# Editing an antibody against a DUF523 protein

How does an antibody grip a surface made largely of loops? This site on a DUF523 domain-containing protein from Desulfovibrionaceae mixes exposed backbone and small polar residues with charged and hydrophobic side chains. A binder has to cover the greasy parts while replacing the hydrogen bonds that polar groups otherwise make with water.

Target: MEYVVSACLAGCHCRYDGKTTPDEHVLELVRQGRALPLCPEQLGGLPTPRSPFELLQGCALDRDGNDITPAMLHGVDEAMHLVRLAGCTRAILKSRSPSCGFGIIYDGTFSGIQVAGNGLFADRLHREGVVVESLDASPVD

Starting antibody Fv: VH: DVQLVESGGGLVQPGGSLRLSCTVSGISISNYRMTWVRQAPGKGLEYIGYINADGDTDYADSVKGRFTISKDTSKNTVYLQMNSLRAEDTAVYYCARFSSESVALDLWGQGTLVTVSS VL: DIQMTQSPSTLSASVGDRVTITCQSSQNLRPNNVLSWYQQKPGKAPKLLIYWASSLQSGVPSRFSGSGSGTEFTLTISSLQPDDFATYYCAGLGKGQRETFGQGTKLEIK

In silico complex, binder last:
């Protein structure tokens, strides 16, 4: 497959709030068998819905202060296994997500402040030479 | 220089209302979480609530439903609206800036005294 | 809900003494150990001394240091100066991103 995509962009209800962010271009890539939809957070065993998390100094912390870093690292490892197996060279990922954001993420304090940085999955893809694109989309039910 | 100045404190009867202001200079409040902390006479520091950069708020259980935090970014000012005031709300009220780098309150105003007494 | 317990409540010491104040969290604060220490003098606002358990805030004298991890943290003043007689508070970042303060430690002249 040419692409890996955030599963919420492919119409899966896998966001932390249980919503989806479908994108028609991403949907068409999946219909064509050109895109592999993944949710690193669910692959790490996180439920849907779940508490949102942000990255602080490389640690994944939810709003209640629970450290979910081990779950997220496991989920990213599993996602990368599938990316390598499928031979993906490109990625279309949901913007600002602590797992999928590329170039811009939240600052780790749930303050609403955005900073330069990458989500855990986006960063791993980028370091392995996958061409990462970021996509804004509004969540729907 | 960064400066936080609280105002609007005073004497108020139980059941009354009062609005405090925190006027900020030297930084934009739109870039920071702003926090209210109070200190009853002779007592320790007590978290009251915050307003995030994006406008989301949180409140301590002791004040939830009675206090409201808001802001006016054009005036660079944070507000604490206090309703249904009780004697135990008597305190010095501080506003403070939350720093995401230190994950702490790194700048404080000088405080404003609120006295709730018949 | 996170609780922060300081000890001692009051500490008497002389100029030149080494002073240690402890803070215990009801929750494990690892891996980030988001715990801060504040100094407050009478009639003044608190002042941040230490953040991230052990990082010294800019402008704070090097005689102040913080240590600890998880549930137990300490503030140390290596050689007490006249300016250091004050009340000290620890604070942790708990559920809902709330700052939760300890009850304070008053450091008095012996």
């Amino acid at each position: 497959m040419e692409y890996v995509v955030s599963a919420c962009l492919a119409g899966c209800h896998c966001r932390y709030d249980g919503k989806t962010t479908p994108d028609e271009h991403v949907l068409e890539l999946v219909r064509q068998g050109r895109a592999l939809p993944l949710c690193p957070e669910q692959l790490g065993g996180l439920p849907t819905p779940r508490s949102p998390f942000e990255l602080l100094q490389g640690c994944a912390l939810d709003r209640d202060g629970n450290d979910i870093t081990p779950a997220m690292l496991h989920g990213v490892d599993e996602a990368m296994h599938l990316v390598r197996l499928a031979g993906c060279t490109r990625a279309i990922l949901k913007s600002r997500s602590p797992s999928c954001g590329f170039g811009i993420i939240y600052d780790g304090t749930f303050s609403g402040i955005q900073v330069a940085g990458n989500g855990l999955f986006a960063d791993r893809l980028h370091r392995e030479g996958v061409v990462v694109e970021s996509l804004d989309a509004s969540p729907v039910d | 220089d960064v400066q936080l100045v609280e105002s609007g404190g005073g004497l108020v009867q139980p059941g009354g209302s009062l609005r405090l202001s925190c006027t900020v200079s030297g930084i934009s409040i739109s870039n920071y979480r702003m926090t209210w902390v109070r200190q009853a006479p002779g007592k320790g520091l007590e978290y009251i609530g915050y307003i995030n950069a994006d406008g989301d708020t949180d409140y301590a259980d002791s004040v939830k439903g009675r206090f409201t935090i808001s802001k006016d970014t054009s005036k660079n000012t944070v507000y604490l609206q206090m309703n249904s005031l009780r004697a135990e709300d008597t305190a010095v009220y501080y506003c403070a800036r939350f720093s995401s780098e230190s994950v702490a309150l790194d700048l404080w105003g000088q405080g404003t005294l609120v006295t709730v007494s018949s | 809900d996170i609780q922060m317990t300081q000890s001692p409540s009051t500490l008497s010491a002389s100029v030149g003494d080494r002073v240690t104040i402890t803070c215990q969290s009801s929750q494990n604060l690892r891996p980030n150990n988001v715990l801060s220490w504040y100094q407050q003098k009478p009639g003044k606002a608190p002042k941040l001394l230490i953040y991230w358990a052990s990082s010294l805030q800019s402008g704070v004298p090097s005689r102040f240091s913080g240590s600890g991890s998880g549930t137990e943290f300490t503030l140390t003043i290596s050689s007490l100066q006249p300016d250091d007689f004050a009340t000290y508070y620890c604070a942790g970042l708990g559920k809902g991103q709330r700052e939760t303060f300890g009850q304070g430690t008053k450091l008095e002249i012996k």

Every structure and binding effect described here is computed, not measured. Numbering runs sequentially along each chain, and antibody residues are marked heavy or light.

At the start, the heavy chain holds the target loop from D107 to S111 and reaches target R63. The light chain lies mostly along the stretch from target L56 to D67. Each mutant is made from, and compared with, the incumbent: the best design so far.

## Heavy Y32N/light P31V

Q: What comes of replacing a peripheral tyrosine and a loop proline?

A: Heavy Y32N/light P31V ranks higher and becomes the incumbent. Heavy N32 only grazes target I113, as the tyrosine does, and light V31 keeps the proline's packing against target C59 and D67. Elsewhere, light G96 gains a backbone hydrogen bond to target D64. A subtle resettling may explain the gain, but neither edit can claim it alone.

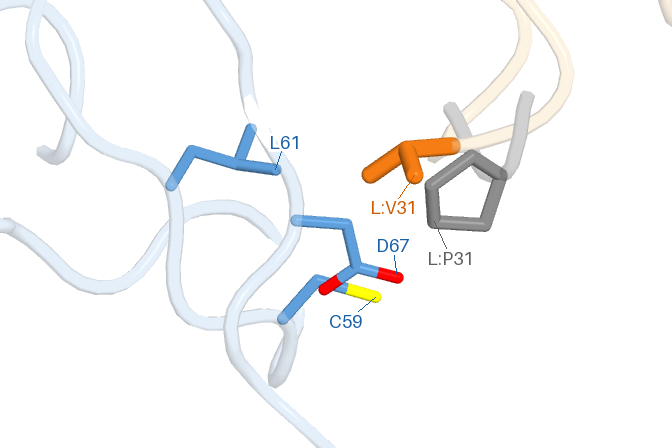
Light P31V beside target C59, L61 and D67, with the old side chain gray, the new one orange and target residues blue. Throughout, dashed lines are the polar contacts of just the one model drawn; the description keeps to bonds found in a majority of the models.

## Heavy N52D/F98W/light K95L

Q: What if three contact residues change together?

A: With heavy N52D/F98W/light K95L, predicted affinity decreases sharply. In the incumbent, heavy N52 hydrogen-bonds to the backbone of target F110, heavy F98 rests on target T109, and light K95 lies against target D64. The mutant has no reliable modelled placement, so its contacts cannot identify a culprit.

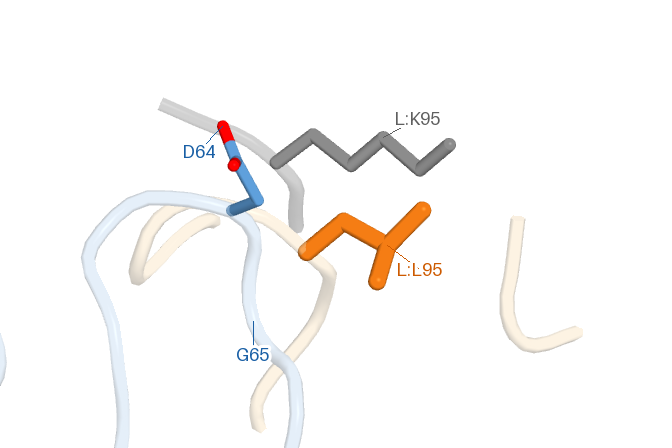
Light K95L with target D64 and G65.

## Heavy D56S/S100T

Q: How do two swaps among small polar residues fare?

A: Heavy D56S/S100T ranks far lower. It removes the salt bridge from heavy D56 to target R63 and adds a methyl group where heavy S100 hydrogen-bonds to target D107. Either could be costly, but the new complex is too uncertain to tell.

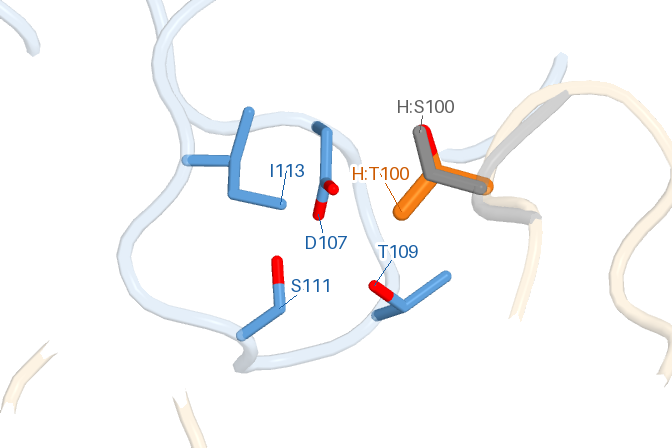
Heavy S100T, laid onto the earlier design's pose, with target D107, T109, S111 and I113.

## Heavy A53S/light K95Y

Q: What do a new hydroxyl and a new aromatic ring bring?

A: Heavy A53S/light K95Y is predicted to be strongly deleterious. The incumbent's heavy A53 pairs backbone to backbone with target S111 and touches target I113, while light K95 meets target D64. Both replacements add bulk, though without a trustworthy pose, crowding is only a guess.

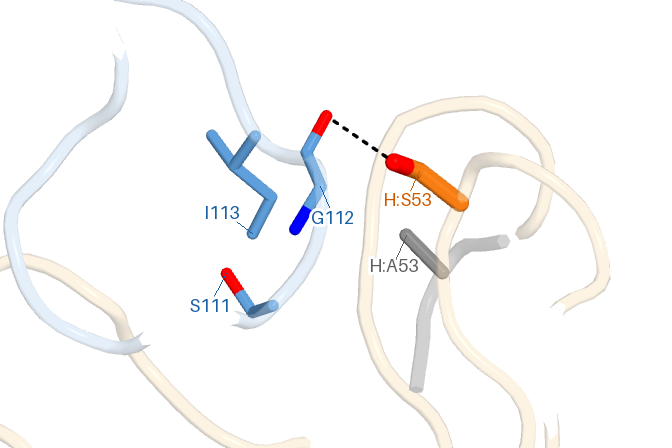
Heavy A53S with target S111, G112 and I113.

## Heavy A104S/light R30Y/V31G

Q: What happens when a tyrosine and a glycine enter CDR-L1, and a serine enters CDR-H3?

A: Predicted affinity increases with heavy A104S/light R30Y/V31G, and all three edits carry forward. Light R30 has no lasting contact, whereas light Y30 nestles against target L56, L61, G65 and F110 and hydrogen-bonds to the backbone of target G108. Light G31 gives up the valine's packing, and heavy position 104 makes no stable contact either way.

The tyrosine is the likeliest contributor, since its ring can cover a hydrophobic patch while its hydroxyl satisfies backbone, but this mutant does not isolate it.

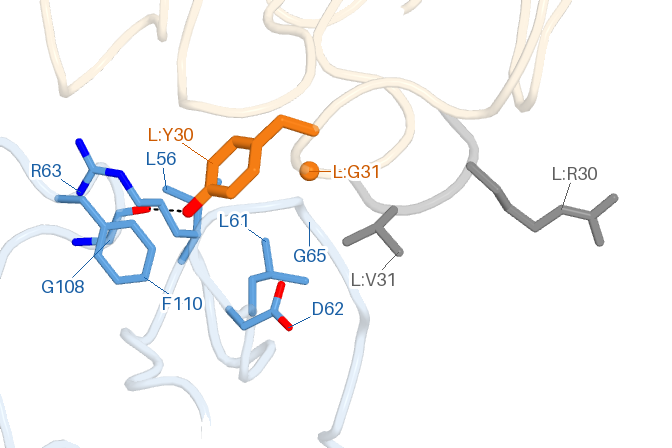
Light R30Y/V31G, with the old binder laid onto the new pose, among target L56, L61, G65, G108 and F110.

## Heavy D54E

Q: Does one extra methylene matter?

A: Heavy D54E is superior by the score and takes over as incumbent. The aspartate merely brushes target S111 and G112. Glutamate hydrogen-bonds to target Y106 and packs against both Y106 and G112. The charge is unchanged, so reach is the probable explanation. Other contacts appear too: heavy R33 meets target S111, heavy A53 meets target G112, and heavy S100 hydrogen-bonds to target T109.

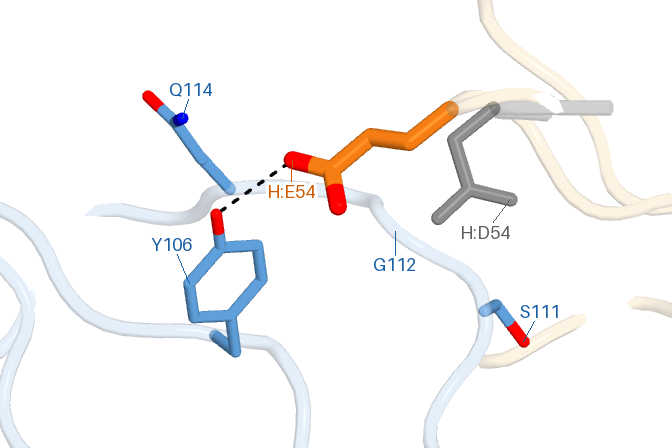
Heavy D54E with target Y106, S111, G112 and Q114.

## Heavy N52V/A53S

Q: What if polarity moves one position along CDR-H2?

A: Heavy N52V/A53S is far inferior by the score. Valine still touches target S111 but lacks the asparagine's bond to the backbone of target F110. Serine adds hydrogen bonds to the backbone of target S111 and G112, yet heavy E54 loses target Y106 and heavy S100 loses its bond to target D107. The new bonds apparently fail to repay the disrupted network.

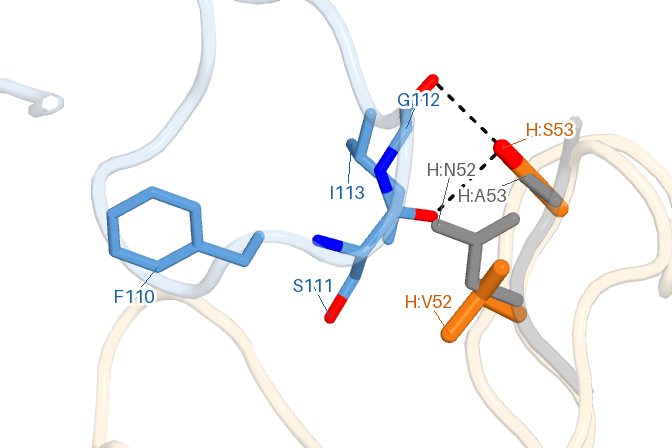
Heavy N52V/A53S with target F110, S111, G112 and I113.

## Heavy Y50R

Q: How does arginine compare with tyrosine here?

A: Heavy Y50R greatly decreases predicted affinity. A hydrogen bond to target R63 gives way to two positive charges close together. Repulsion plausibly unsettles the light chain as well: light Q97 loses its bond to target R63, light K95 leaves target D64, and light Y30 parts from target F110.

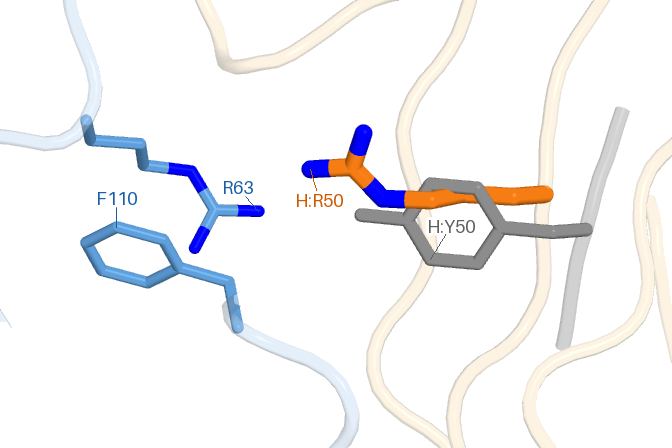
Heavy Y50R with target R63 and F110.

## Light Y30R/K95V

Q: What follows from restoring the CDR-L1 arginine while trading a lysine for valine?

A: Light Y30R/K95V ranks lower. Of the tyrosine's partners, arginine keeps only target L61. Light V95 still contacts target D64, but hydrogen bonds from heavy Y50 to target R63 and from light G96 to target D64 disappear. This supports a role for the tyrosine, although the valine may share the blame.

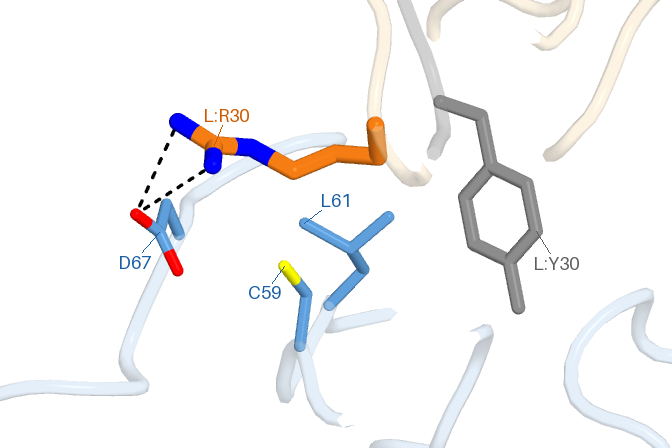
Light Y30R, with the old binder laid onto the new pose, near target C59, L61 and D67.

## Heavy Y50E/N52P/light G31A

Q: How do an acid and a proline in CDR-H2 fare, alongside an alanine in CDR-L1?

A: Heavy Y50E/N52P/light G31A is predicted to be highly deleterious. Despite its opposite charge, heavy E50 forms no stable contact with target R63. Heavy P52 touches target S111 but loses the bond to target F110, while light A31, like the glycine, only skims target L61. The backbone pairing of light G96 with target R63 also goes, so the cost probably reflects several losses.

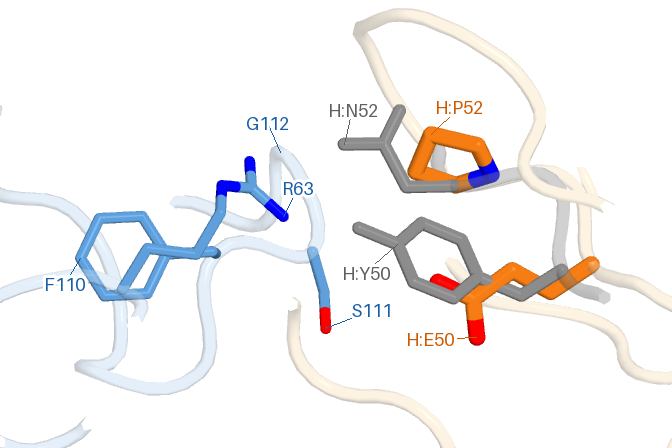
Heavy Y50E/N52P with target R63, F110, S111 and G112.

## Heavy A53L

Q: What does a larger hydrophobic side chain do beside the target loop?

A: Heavy A53L ranks much lower. Alanine sits against target G112 while its backbone bonds to target S111. Such a close approach may leave no room for leucine, though the mutant yields no dependable structure to confirm this.

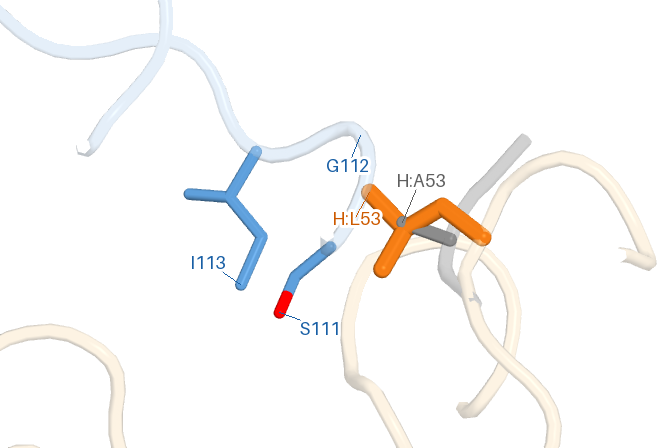
Heavy A53L with target S111, G112 and I113.

## Heavy E54A

Q: What if the glutamate is trimmed to a methyl group?

A: Predicted affinity decreases with heavy E54A. Alanine loses the hydrogen bond and packing with target Y106 and, like the original aspartate, hardly reaches target S111 and G112. Both shorter residues trail glutamate, which again suggests that reach matters.

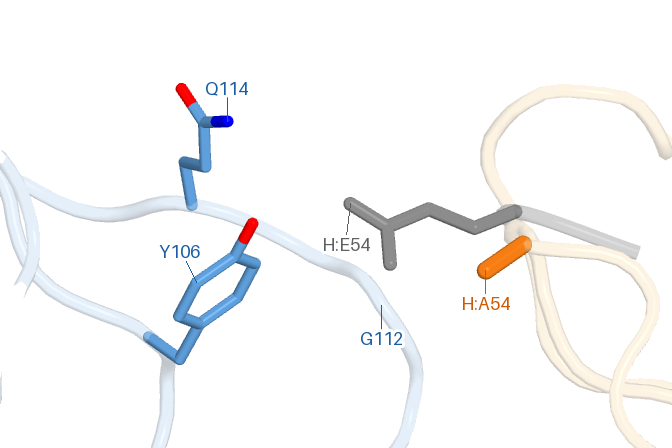
Heavy E54A with target Y106, G112 and Q114.

## Heavy F98W/light G96R

Q: How do the two CDR3 loops respond to bigger residues?

A: Heavy F98W/light G96R is predicted to be roughly neutral, and the incumbent stays. Tryptophan keeps the packing against target T109 and adds a hydrogen bond to it, while heavy R33 and S100 lose theirs. Light R96 preserves the backbone pairing with target R63 but brings a like charge near it and drops the bond to target D64. Gains and losses may simply cancel.

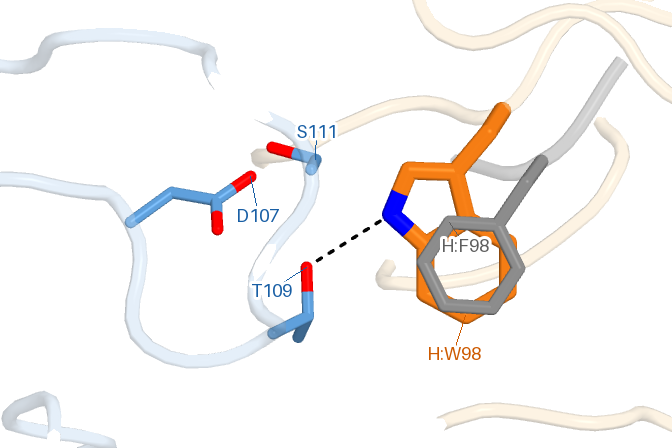
Heavy F98W with target D107, T109 and S111.

## Heavy R33V/N52F/E54L

Q: What happens when three polar contacts turn hydrophobic?

A: By the score, heavy R33V/N52F/E54L is greatly inferior. The original side chains hydrogen-bond to the backbone of target T109, the backbone of F110 and Y106, respectively. None of the new side chains can do so, a likely reason, although no convincing pose emerges.

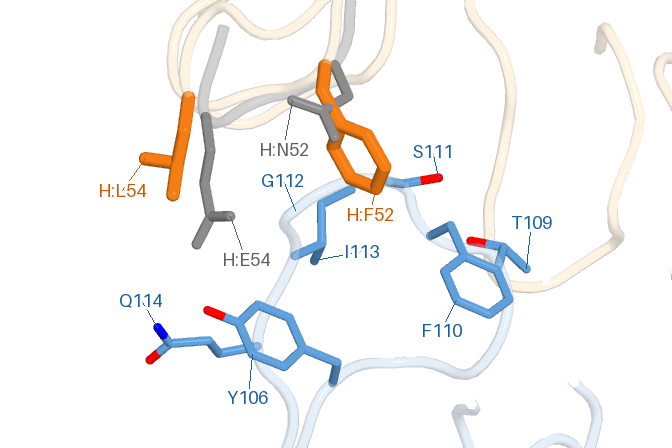
Heavy N52F/E54L, laid onto the earlier design's pose, with target Y106 and T109 through Q114.

## The final design and what this target wants

The best design carries heavy Y32N/D54E/A104S and light R30Y/P31G, the glycine arriving by way of valine. It ranks far higher than the start, and its interface is predicted with confidence.

Final Fv: VH: DVQLVESGGGLVQPGGSLRLSCTVSGISISNNRMTWVRQAPGKGLEYIGYINAEGDTDYADSVKGRFTISKDTSKNTVYLQMNSLRAEDTAVYYCARFSSESVSLDLWGQGTLVTVSS VL: DIQMTQSPSTLSASVGDRVTITCQSSQNLYGNNVLSWYQQKPGKAPKLLIYWASSLQSGVPSRFSGSGSGTEFTLTISSLQPDDFATYYCAGLGKGQRETFGQGTKLEIK

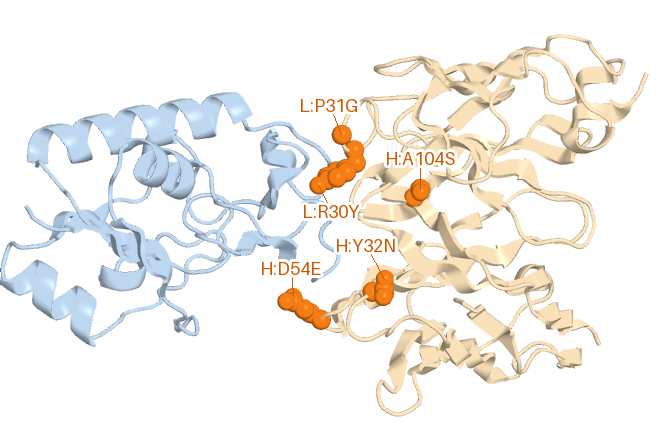
The whole final complex, with the target pale blue, the binder pale orange and side chains that differ from the start as orange spheres.

Along target Y106 to G112, the predictions favor well-placed hydrogen bonds: heavy R33 and N52 to the loop's backbone, heavy S100 to target D107 and T109, and a glutamate at heavy 54 long enough to reach target Y106. Alanine suits the close backbone pairing at heavy 53, and an aromatic ring at heavy 98 covers target T109.

On the patch around target L56, L61 and F110, they favor tyrosine at light 30. Target R63 is best served by neutral partners: heavy Y50, light Q97 and the backbone of light G96.

The predictions argue against positive charge at heavy 50, bulk at heavy 53 and a short side chain at heavy 54. Every mutant that replaces heavy N52 or light K95 also ranks lower, though always with other edits present, so those warnings are less certain.